# Antibody Fv variants against a bacterial ribosome-associated protein

Target, a bacterial ribosome-associated protein: MREFKLSTEHIELVKLLKLLRIAQTGGHAKIIVEDGEVIRNGEPEFRKRAKLVKGDVLEIMGETIKIV

Starting Fv, numbered sequentially along each chain: VH: QVQLVQSGAEVKKPGASVKVSCKGSGYFSPYSFIHWVRQAPGQRLEWIGEIFLNNRKTKYNQKFKGRVTLTVDISASTAYMELSSLRSEDTAVYYCARWELSPDDITEIWGQGTLVTVSS VL: DVVMTQSPLSLPVTPGEPASISCRSSQSLVNQYGVTFLNWYLQKPGQSPQLLIYGVSERASGVPDRFSGSGSGTDFTLKISRVEAEDVGVYYCMQFFQNQYTFGQGTKVEIK

Predicted starting complex, target first:
């Protein structure tokens, strides 16, 4: 399980996907998110600008990322 | 617009160390990478390493075999690259670059370069 | 280690004519999400490198539409539809798949 340290109150999902190099552009991230590839806390997240907070658990193609 | 201004040219002898600074005109976002790239005379660009400002995690090109250290002083908006055990082959222009990732775009800002000359 | 190979290494061109630069990687640059990690840079004489194309085909801000990028997997191409005098310099492809960064040898574009 990967951990991502949150240095702010929240981070937008699309920015996280680019920082983790799961996506290279906002358009790549949008497609991934809108296709339902991101599971947030057990439910699909369809909003690329969703505000992730500490404690959120993401699942993306078999990889788990915890926001800490 | 953020600019990156690097320290001045250096002349060093083999075996010495050099520390190049890279100062931003504004604050460094915690979700930024500072990369270091060098270019020896007439040669291709060569990546040295990166530092992620959020957790200060570094990654280095293995070619440098532990001779390089990347650091950042967030309060001074300044990144540093230190290269030790200098050889004549280390003579190059050293660049810093900041890759800033936004939801919709990628911004790359490059410093002006710092010439490091290693000679006997 | 990923090796990036550019062709040609020297490209003299006549103004107004098209130009094409090839870049090949020794392994696929595509991640498990179908995202390709390939950029193009231009270094004009005496200047720092500047981002030209990112994500294979996306033009950086301020880059004229005569520049276009294409390709997939291991084979990539930068095209200039009509070369202008200001386009001289050395063009580099760069890969950054899996946090390793490798530049091609460079292609020197000159007006003849």
């Amino acid at each position: 399980m990967r951990e991502f340290k949150l240095s702010t109150e929240h981070i937008e999902l699309v920015k996280l996907l680019k920082l983790l190099r799961i996506a290279q552009t906002g358009g790549h991230a949008k497609i991934i998110v809108e296709d339902g590839e991101v599971i947030r806390n057990g439910e699909p997240e369809f909003r690329k600008r969703a505000k992730l907070v500490k404690g959120d658990v993401l699942e993306i193609m078999g990889e788990t990322i915890k926001i800490v | 617009q953020v600019q990156l201004v690097q320290s001045g040219a250096e002349v060093k002898k083999p075996g010495a160390s050099v520390k190049v600074s890279c100062k931003g005109s504004g604050y460094f976002s915690p979700y930024s990478f500072i990369h270091w790239v060098r270019q020896a005379p007439g040669q291709r660009l060569e990546w040295i390493g990166e530092i992620f400002l959020n957790n200060r995690k570094t990654k280095y090109n293995q070619k440098f075999k532990g001779r390089v250290t990347l650091t950042v002083d967030i309060s001074a908006s300044t990144a540093y690259m230190e290269l030790s055990s200098l050889r004549s082959e280390d003579t190059a222009v050293y660049y810093c670059a900041r890759w800033e990732l936004s939801p919709d775009d990628i911004t790359e800002i490059w410093g002006q370069g710092t010439l490091v000359t290693v000679s006997s | 280690d990923v090796v990036m190979t550019q062709s040609p290494l020297s490209l003299p061109v006549t103004p107004g004519e098209p130009a094409s630069i090839s870049c090949r990687s020794s392994q696929s640059l595509v991640n498990q999400y179908g995202v390709t990690f390939l950029n193009w840079y231009l270094q004009k004489p005496g200047q720092s490198p500047q981002l030209l194309i990112y994500g294979v085909s996306e033009r950086a801000s301020g880059v004229p539409d005569r520049f276009s990028g294409s390709g997939s997997g291991t084979d990539f191409t930068l095209k200039i539809s009509r070369v202008e005098a200001e386009d001289v310099g050395v063009y580099y492809c760069m890969q950054f798949f899996q946090n390793q960064y490798t530049f091609g040898q460079g292609t020197k574009v000159e007006i003849k």

All structures and outcomes here were predicted by a model, and none was measured experimentally.

## Heavy-chain N54E

With heavy-chain N54E, the target was predicted to find the Fv a far looser partner. In CDR-H2, the asparagine had hydrogen-bonded to target S7 and the backbone of target K5. The mutant could not be placed reliably, suggesting that a longer, charged side chain could not replace the neutral amide.

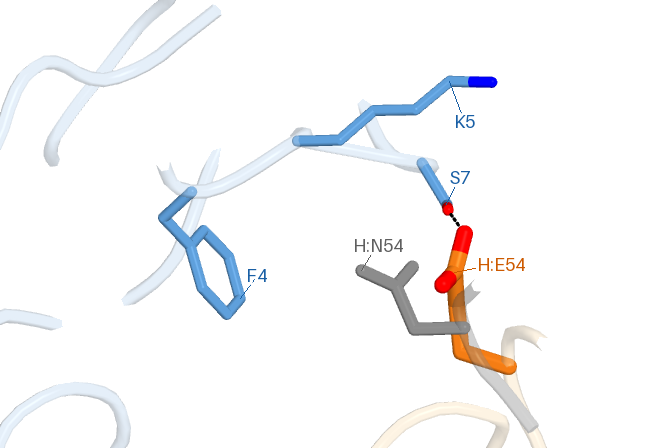
Heavy-chain N54E beside target F4, K5 and S7, with the old side chain gray, the new one orange and target residues blue. Only one of the repeated predictions is pictured each time, with dashes for its possible hydrogen bonds; the discussion ignores those that don't recur across predictions.

## Light-chain N99D

With light-chain N99D, predicted binding went up. The CDR-L3 asparagine had only grazed target R21, whereas aspartate formed a salt bridge with it. Adding a complementary charge without adding bulk probably explained the gain. The swap entered the parent sequence, the best design so far.

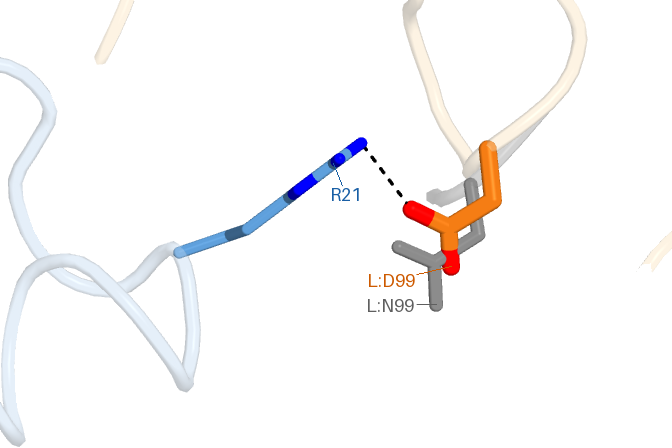
Light-chain N99D beside target R21.

## Heavy-chain N54D

For heavy-chain N54D, the model expected binding to fall sharply. The hydrogen bonds to target K5 and S7 gave way to a complex too uncertain to interpret. Aspartate kept asparagine's size but added charge and removed a hydrogen-bond donor, so length alone was unlikely to explain this position's sensitivity.

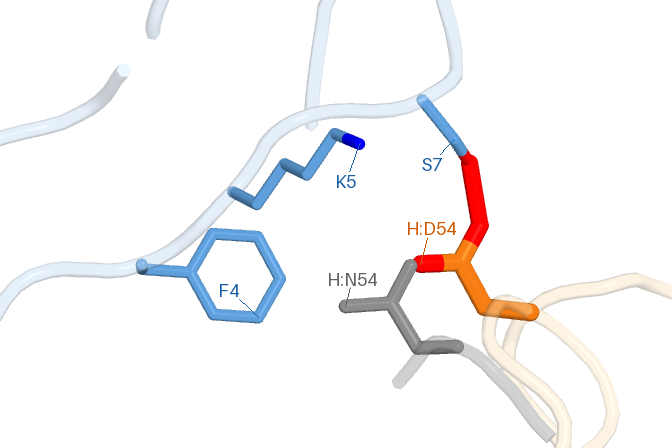
Heavy-chain N54D beside target F4, K5 and S7.

## Light-chain N39H

When light-chain N39H was introduced into the parent sequence, modelled binding held about steady. The CDR-L1 asparagine had only brushed target Q24, and histidine found no lasting contact. The salt bridge from light-chain D99 to target R21 also disappeared, at no evident cost. The swap was not kept.

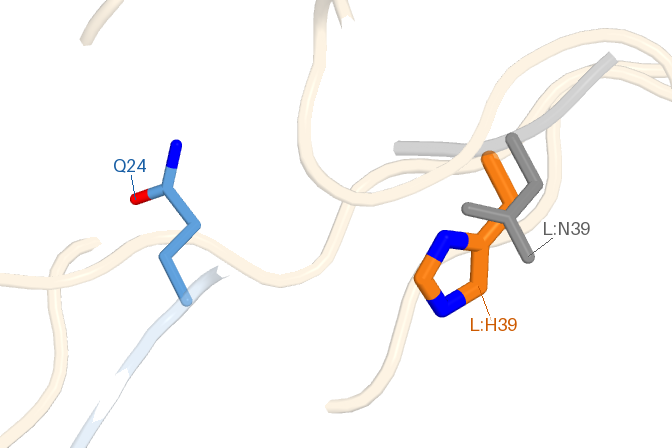
Light-chain N39H beside target Q24.

## Light-chain G55A

Light-chain G55A made the Fv a tighter predicted partner and joined the parent sequence. In CDR-L2, glycine had scarcely reached target Q24, while alanine rested against it. Light-chain F37 also met that glutamine, heavy-chain F33 met target R21, and light-chain Y33 bonded to the backbone of target M61. The added methyl may have filled a small gap and settled the surrounding loops.

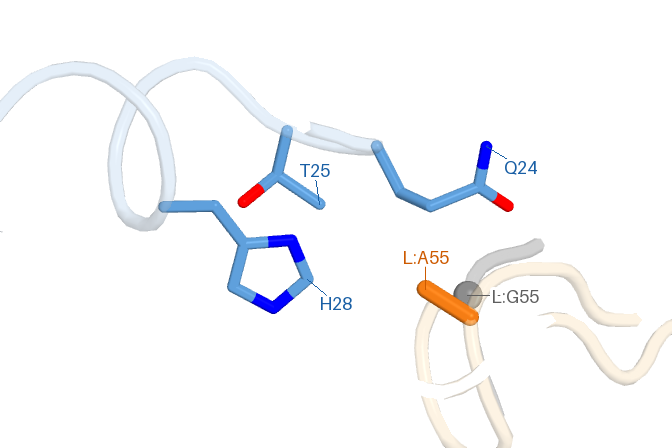
Light-chain G55A beside target Q24, T25 and H28.

## Light-chain F96S

With light-chain F96S, computed binding stayed roughly put. The CDR-L3 ring had lain against target Q24, whereas serine used its backbone to hydrogen-bond to target R21. Heavy-chain P103 gained contacts with target K18 and R49, but heavy-chain E50 lost its salt bridge to target R21. These shifts may have cancelled out, and the parent sequence kept phenylalanine.

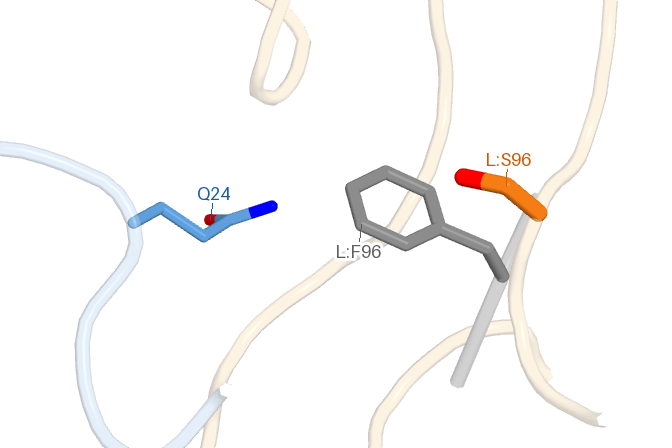
Light-chain F96S beside target Q24.

## Heavy-chain Y31S

For heavy-chain Y31S, the model expected a steep fall in binding. The CDR-H1 tyrosine had nestled among target F4, S7, T8, I11, K15 and L19, hydrogen-bonding to S7 and T8. No dependable pose emerged with serine, which was presumably too small to cover the hydrophobic patch while reaching its polar edge.

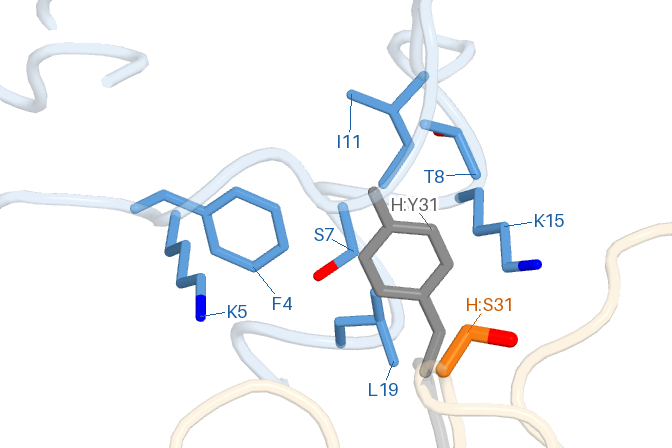
Heavy-chain Y31S laid onto the parent's pose, among target F4, K5, S7, T8, I11, K15 and L19.

## Light-chain N31W

When light-chain N31W was introduced, predicted binding declined. The CDR-L1 asparagine had hydrogen-bonded to the backbone of target I22, and tryptophan made no consistent contact. Nearby, light-chain Y33 traded contacts with target I22 and M61 for D35 and E37, suggesting that the small amide had helped position the loop.

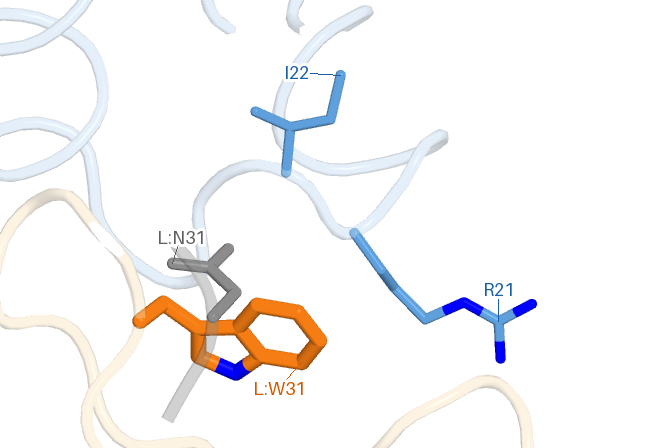
Light-chain N31W beside target R21 and I22.

## Light-chain F96L

With light-chain F96L, the target was predicted to find the Fv a looser partner. Like serine, leucine exchanged packing against target Q24 for a backbone hydrogen bond to target R21. Light-chain N31 also moved its bond from the backbone of target I22 to that of R21. The contacts did not clearly explain why leucine fared worse than serine.

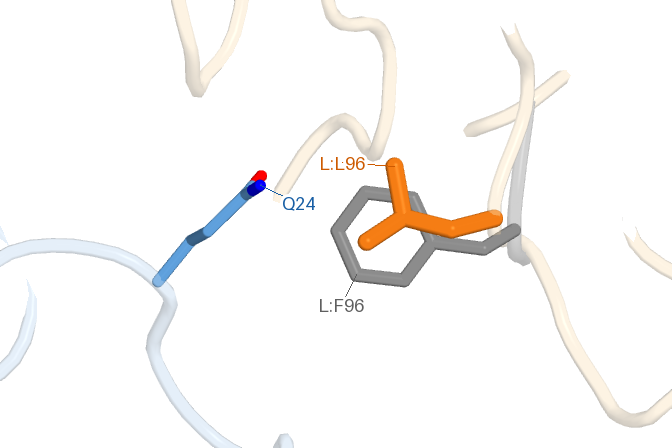
Light-chain F96L beside target Q24.

## Light-chain N31F

With light-chain N31F, computed binding went far down. Phenylalanine lost the bond to the target I22 backbone and found no stable replacement. Light-chain Y33, V35 and D99 also lost contacts with target M61, A23 and R21, respectively. Both aromatic mutants thus pointed to a need for a compact polar side chain here.

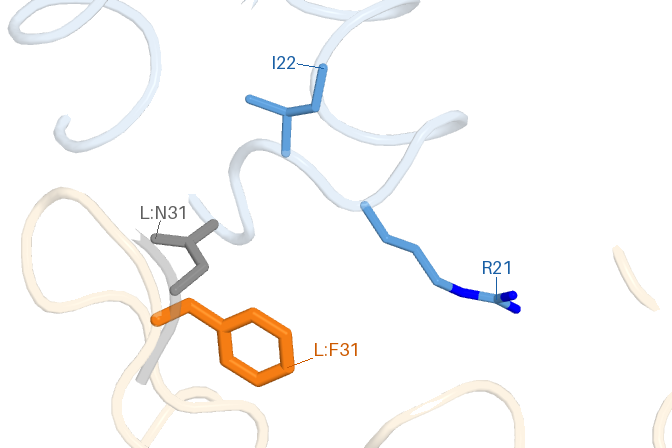
Light-chain N31F beside target R21 and I22.

## Light-chain Y101E

For light-chain Y101E, the model expected binding to hold at about the same level. A hydrogen bond from CDR-L3 to target R21 became a salt bridge, but light-chain D99 lost its own bridge to that arginine. One acid apparently just replaced another, and the swap was not carried forward.

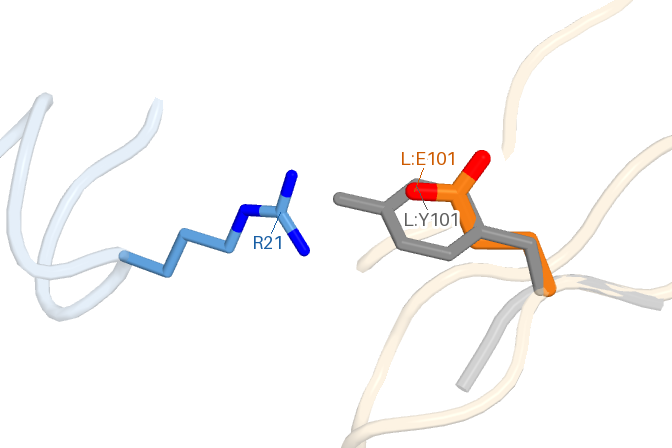
Light-chain Y101E beside target R21.

## Heavy-chain F33Y

When heavy-chain F33Y was introduced, modelled binding improved, and the mutant became the parent sequence. In CDR-H1, tyrosine preserved the ring's contact with target R21 while also packing against target L19 and hydrogen-bonding to its backbone. The added hydroxyl likely supplied the benefit, despite heavy-chain N54 losing its bond to target S7.

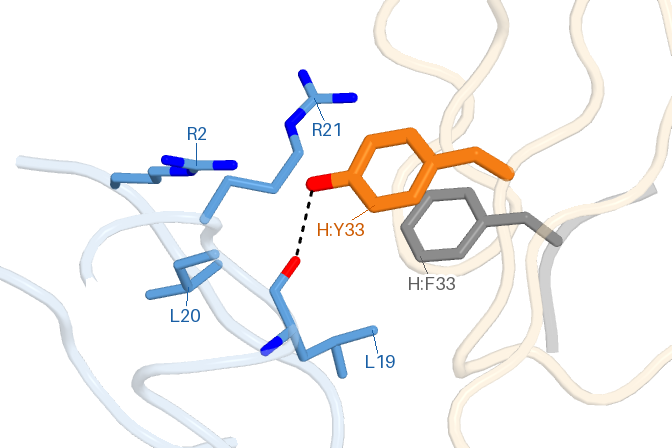
Heavy-chain F33Y beside target R2, L19, L20 and R21.

## Light-chain V35E

Light-chain V35E made the Fv a looser predicted partner. Glutamate retained the CDR-L1 valine's packing against target A23, Q24 and H28 and added hydrogen bonds to the latter two. Elsewhere, heavy-chain Y31 lost a bond to target T8. The cost of partly burying a charge may have outweighed the new bonds.

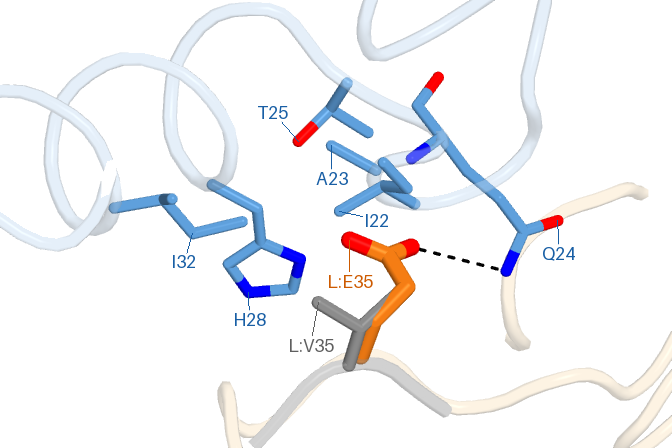
Light-chain V35E among target I22, A23, Q24, T25, H28 and I32.

## Heavy-chain N54L

With heavy-chain N54L, predicted binding went down sharply. Asparagine had sat against target F4 and K5 and bonded to the K5 backbone, whereas the mutant had no trustworthy pose. Leucine was uncharged and similar in size, which again implicated the missing amide.

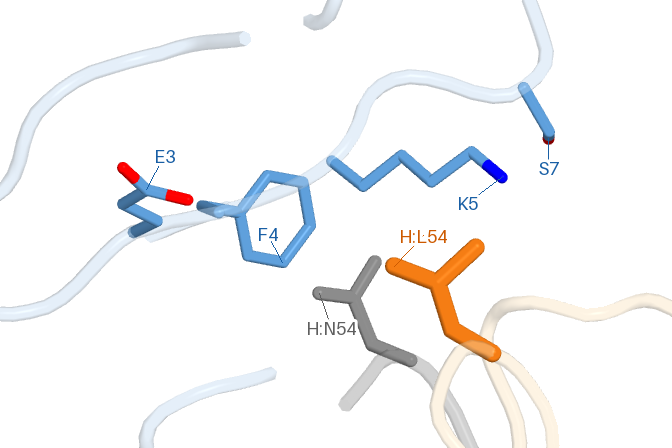
Heavy-chain N54L beside target E3, F4, K5 and S7.

## Heavy-chain N54I

For heavy-chain N54I, the model expected binding to fall. Isoleucine leaned on target K5 and S7 but lacked asparagine's hydrogen bond to the K5 backbone, the probable cause. Why it did less damage than leucine was not evident from the contacts.

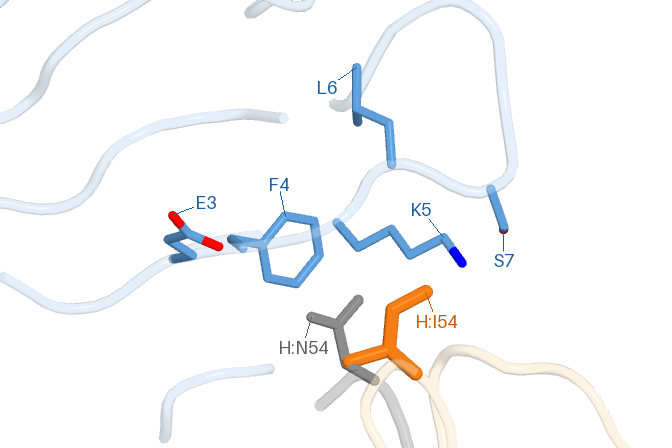
Heavy-chain N54I beside target E3, F4, K5, L6 and S7.

## Heavy-chain S32Q

When heavy-chain S32Q was introduced, computed binding declined steeply. Serine had only skimmed target L19, and glutamine made no persistent contact, so direct interactions did not account for so large a loss. A bigger residue may have distorted CDR-H1 between heavy-chain Y31 and Y33.

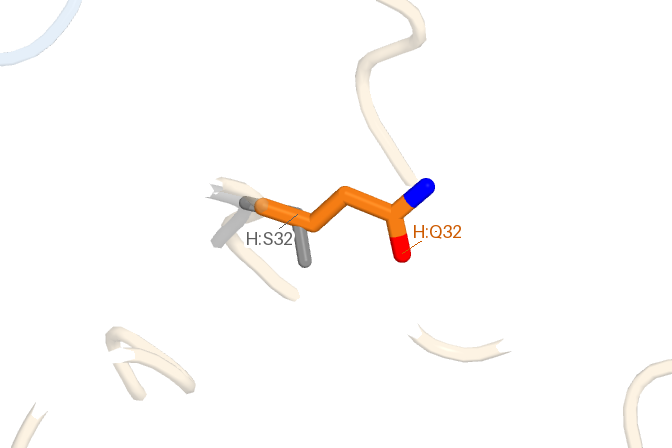
Heavy-chain S32Q, with no target residue near enough to draw.

## Light-chain Y54N

With light-chain Y54N, the target was predicted to find the Fv a looser partner. This framework tyrosine had made glancing contact with target Q24 and T25, and asparagine grazed only Q24. Light-chain N31 and Y33 both lost their contacts with target I22, suggesting that the ring had supported CDR-L1 indirectly.

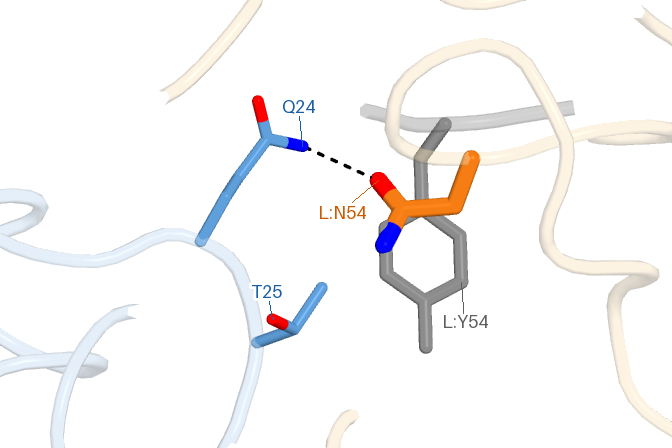
Light-chain Y54N beside target Q24 and T25.

## Heavy-chain D104E

With heavy-chain D104E, modelled binding stayed about where it was. Although this CDR-H3 aspartate had formed salt bridges with target K48 and R49 in the starting Fv, in the parent sequence it only brushed target K18. Glutamate held no steady contact, so little seemed to be at stake, and the swap was not kept.

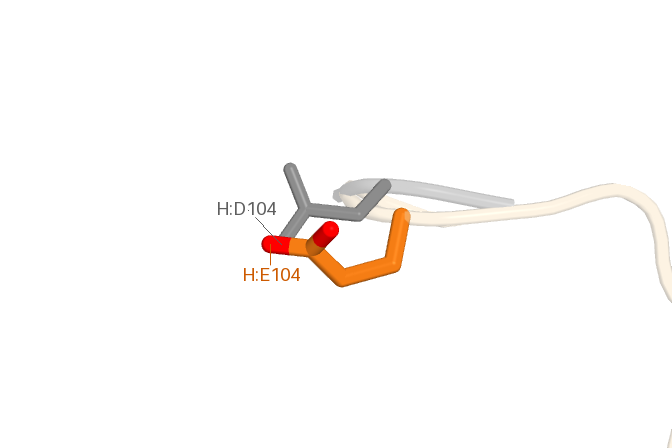
Heavy-chain D104E, with no target residue near enough to draw.

## Light-chain N99D/G55A with heavy-chain F33Y

The best design combined these three swaps and was predicted to bind far better than the starting Fv, with a confidently modelled interface.

Final Fv: VH: QVQLVQSGAEVKKPGASVKVSCKGSGYFSPYSYIHWVRQAPGQRLEWIGEIFLNNRKTKYNQKFKGRVTLTVDISASTAYMELSSLRSEDTAVYYCARWELSPDDITEIWGQGTLVTVSS VL: DVVMTQSPLSLPVTPGEPASISCRSSQSLVNQYGVTFLNWYLQKPGQSPQLLIYAVSERASGVPDRFSGSGSGTDFTLKISRVEAEDVGVYYCMQFFQDQYTFGQGTKVEIK

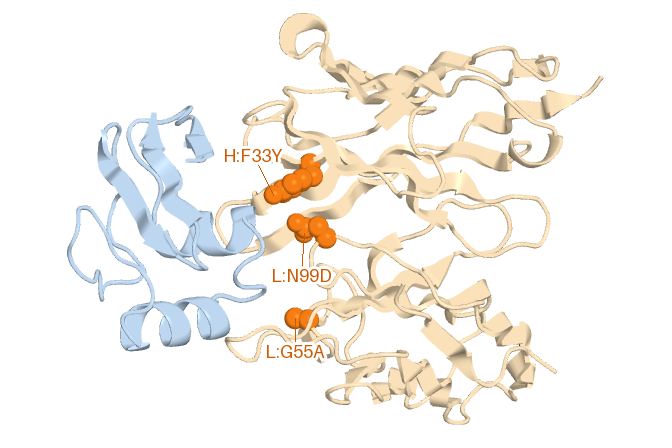
The whole final complex, with the target pale blue, the binder pale orange and side chains that differ from the start as orange spheres.

## What the predictions favored

On the heavy chain, the predictions favored Y31 across the target's F4, I11 and L19 patch, with hydrogen bonds to target S7 and T8. They also favored tyrosine at heavy-chain 33, whose ring met target R21 while its hydroxyl could reach the target L19 backbone. Asparagine suited the target's accessible backbone at two sites, heavy-chain 54 against target K5 and light-chain 31 against target I22. Every replacement tried for either asparagine weakened predicted binding.

Target R21 was best served by an acid at light-chain 99, alongside heavy-chain E50 and light-chain Y101, and a further acid at light-chain 101 added nothing. Around target Q24, the predictions favored small nonpolar side chains, namely light-chain A55 and V35.

The changes to avoid were acidic or aliphatic residues at heavy-chain 54, serine at heavy-chain 31, aromatics at light-chain 31, glutamate at light-chain 35 and leucine at light-chain 96. The predictions also favored keeping heavy-chain S32 and light-chain Y54, even though both hardly touched the target.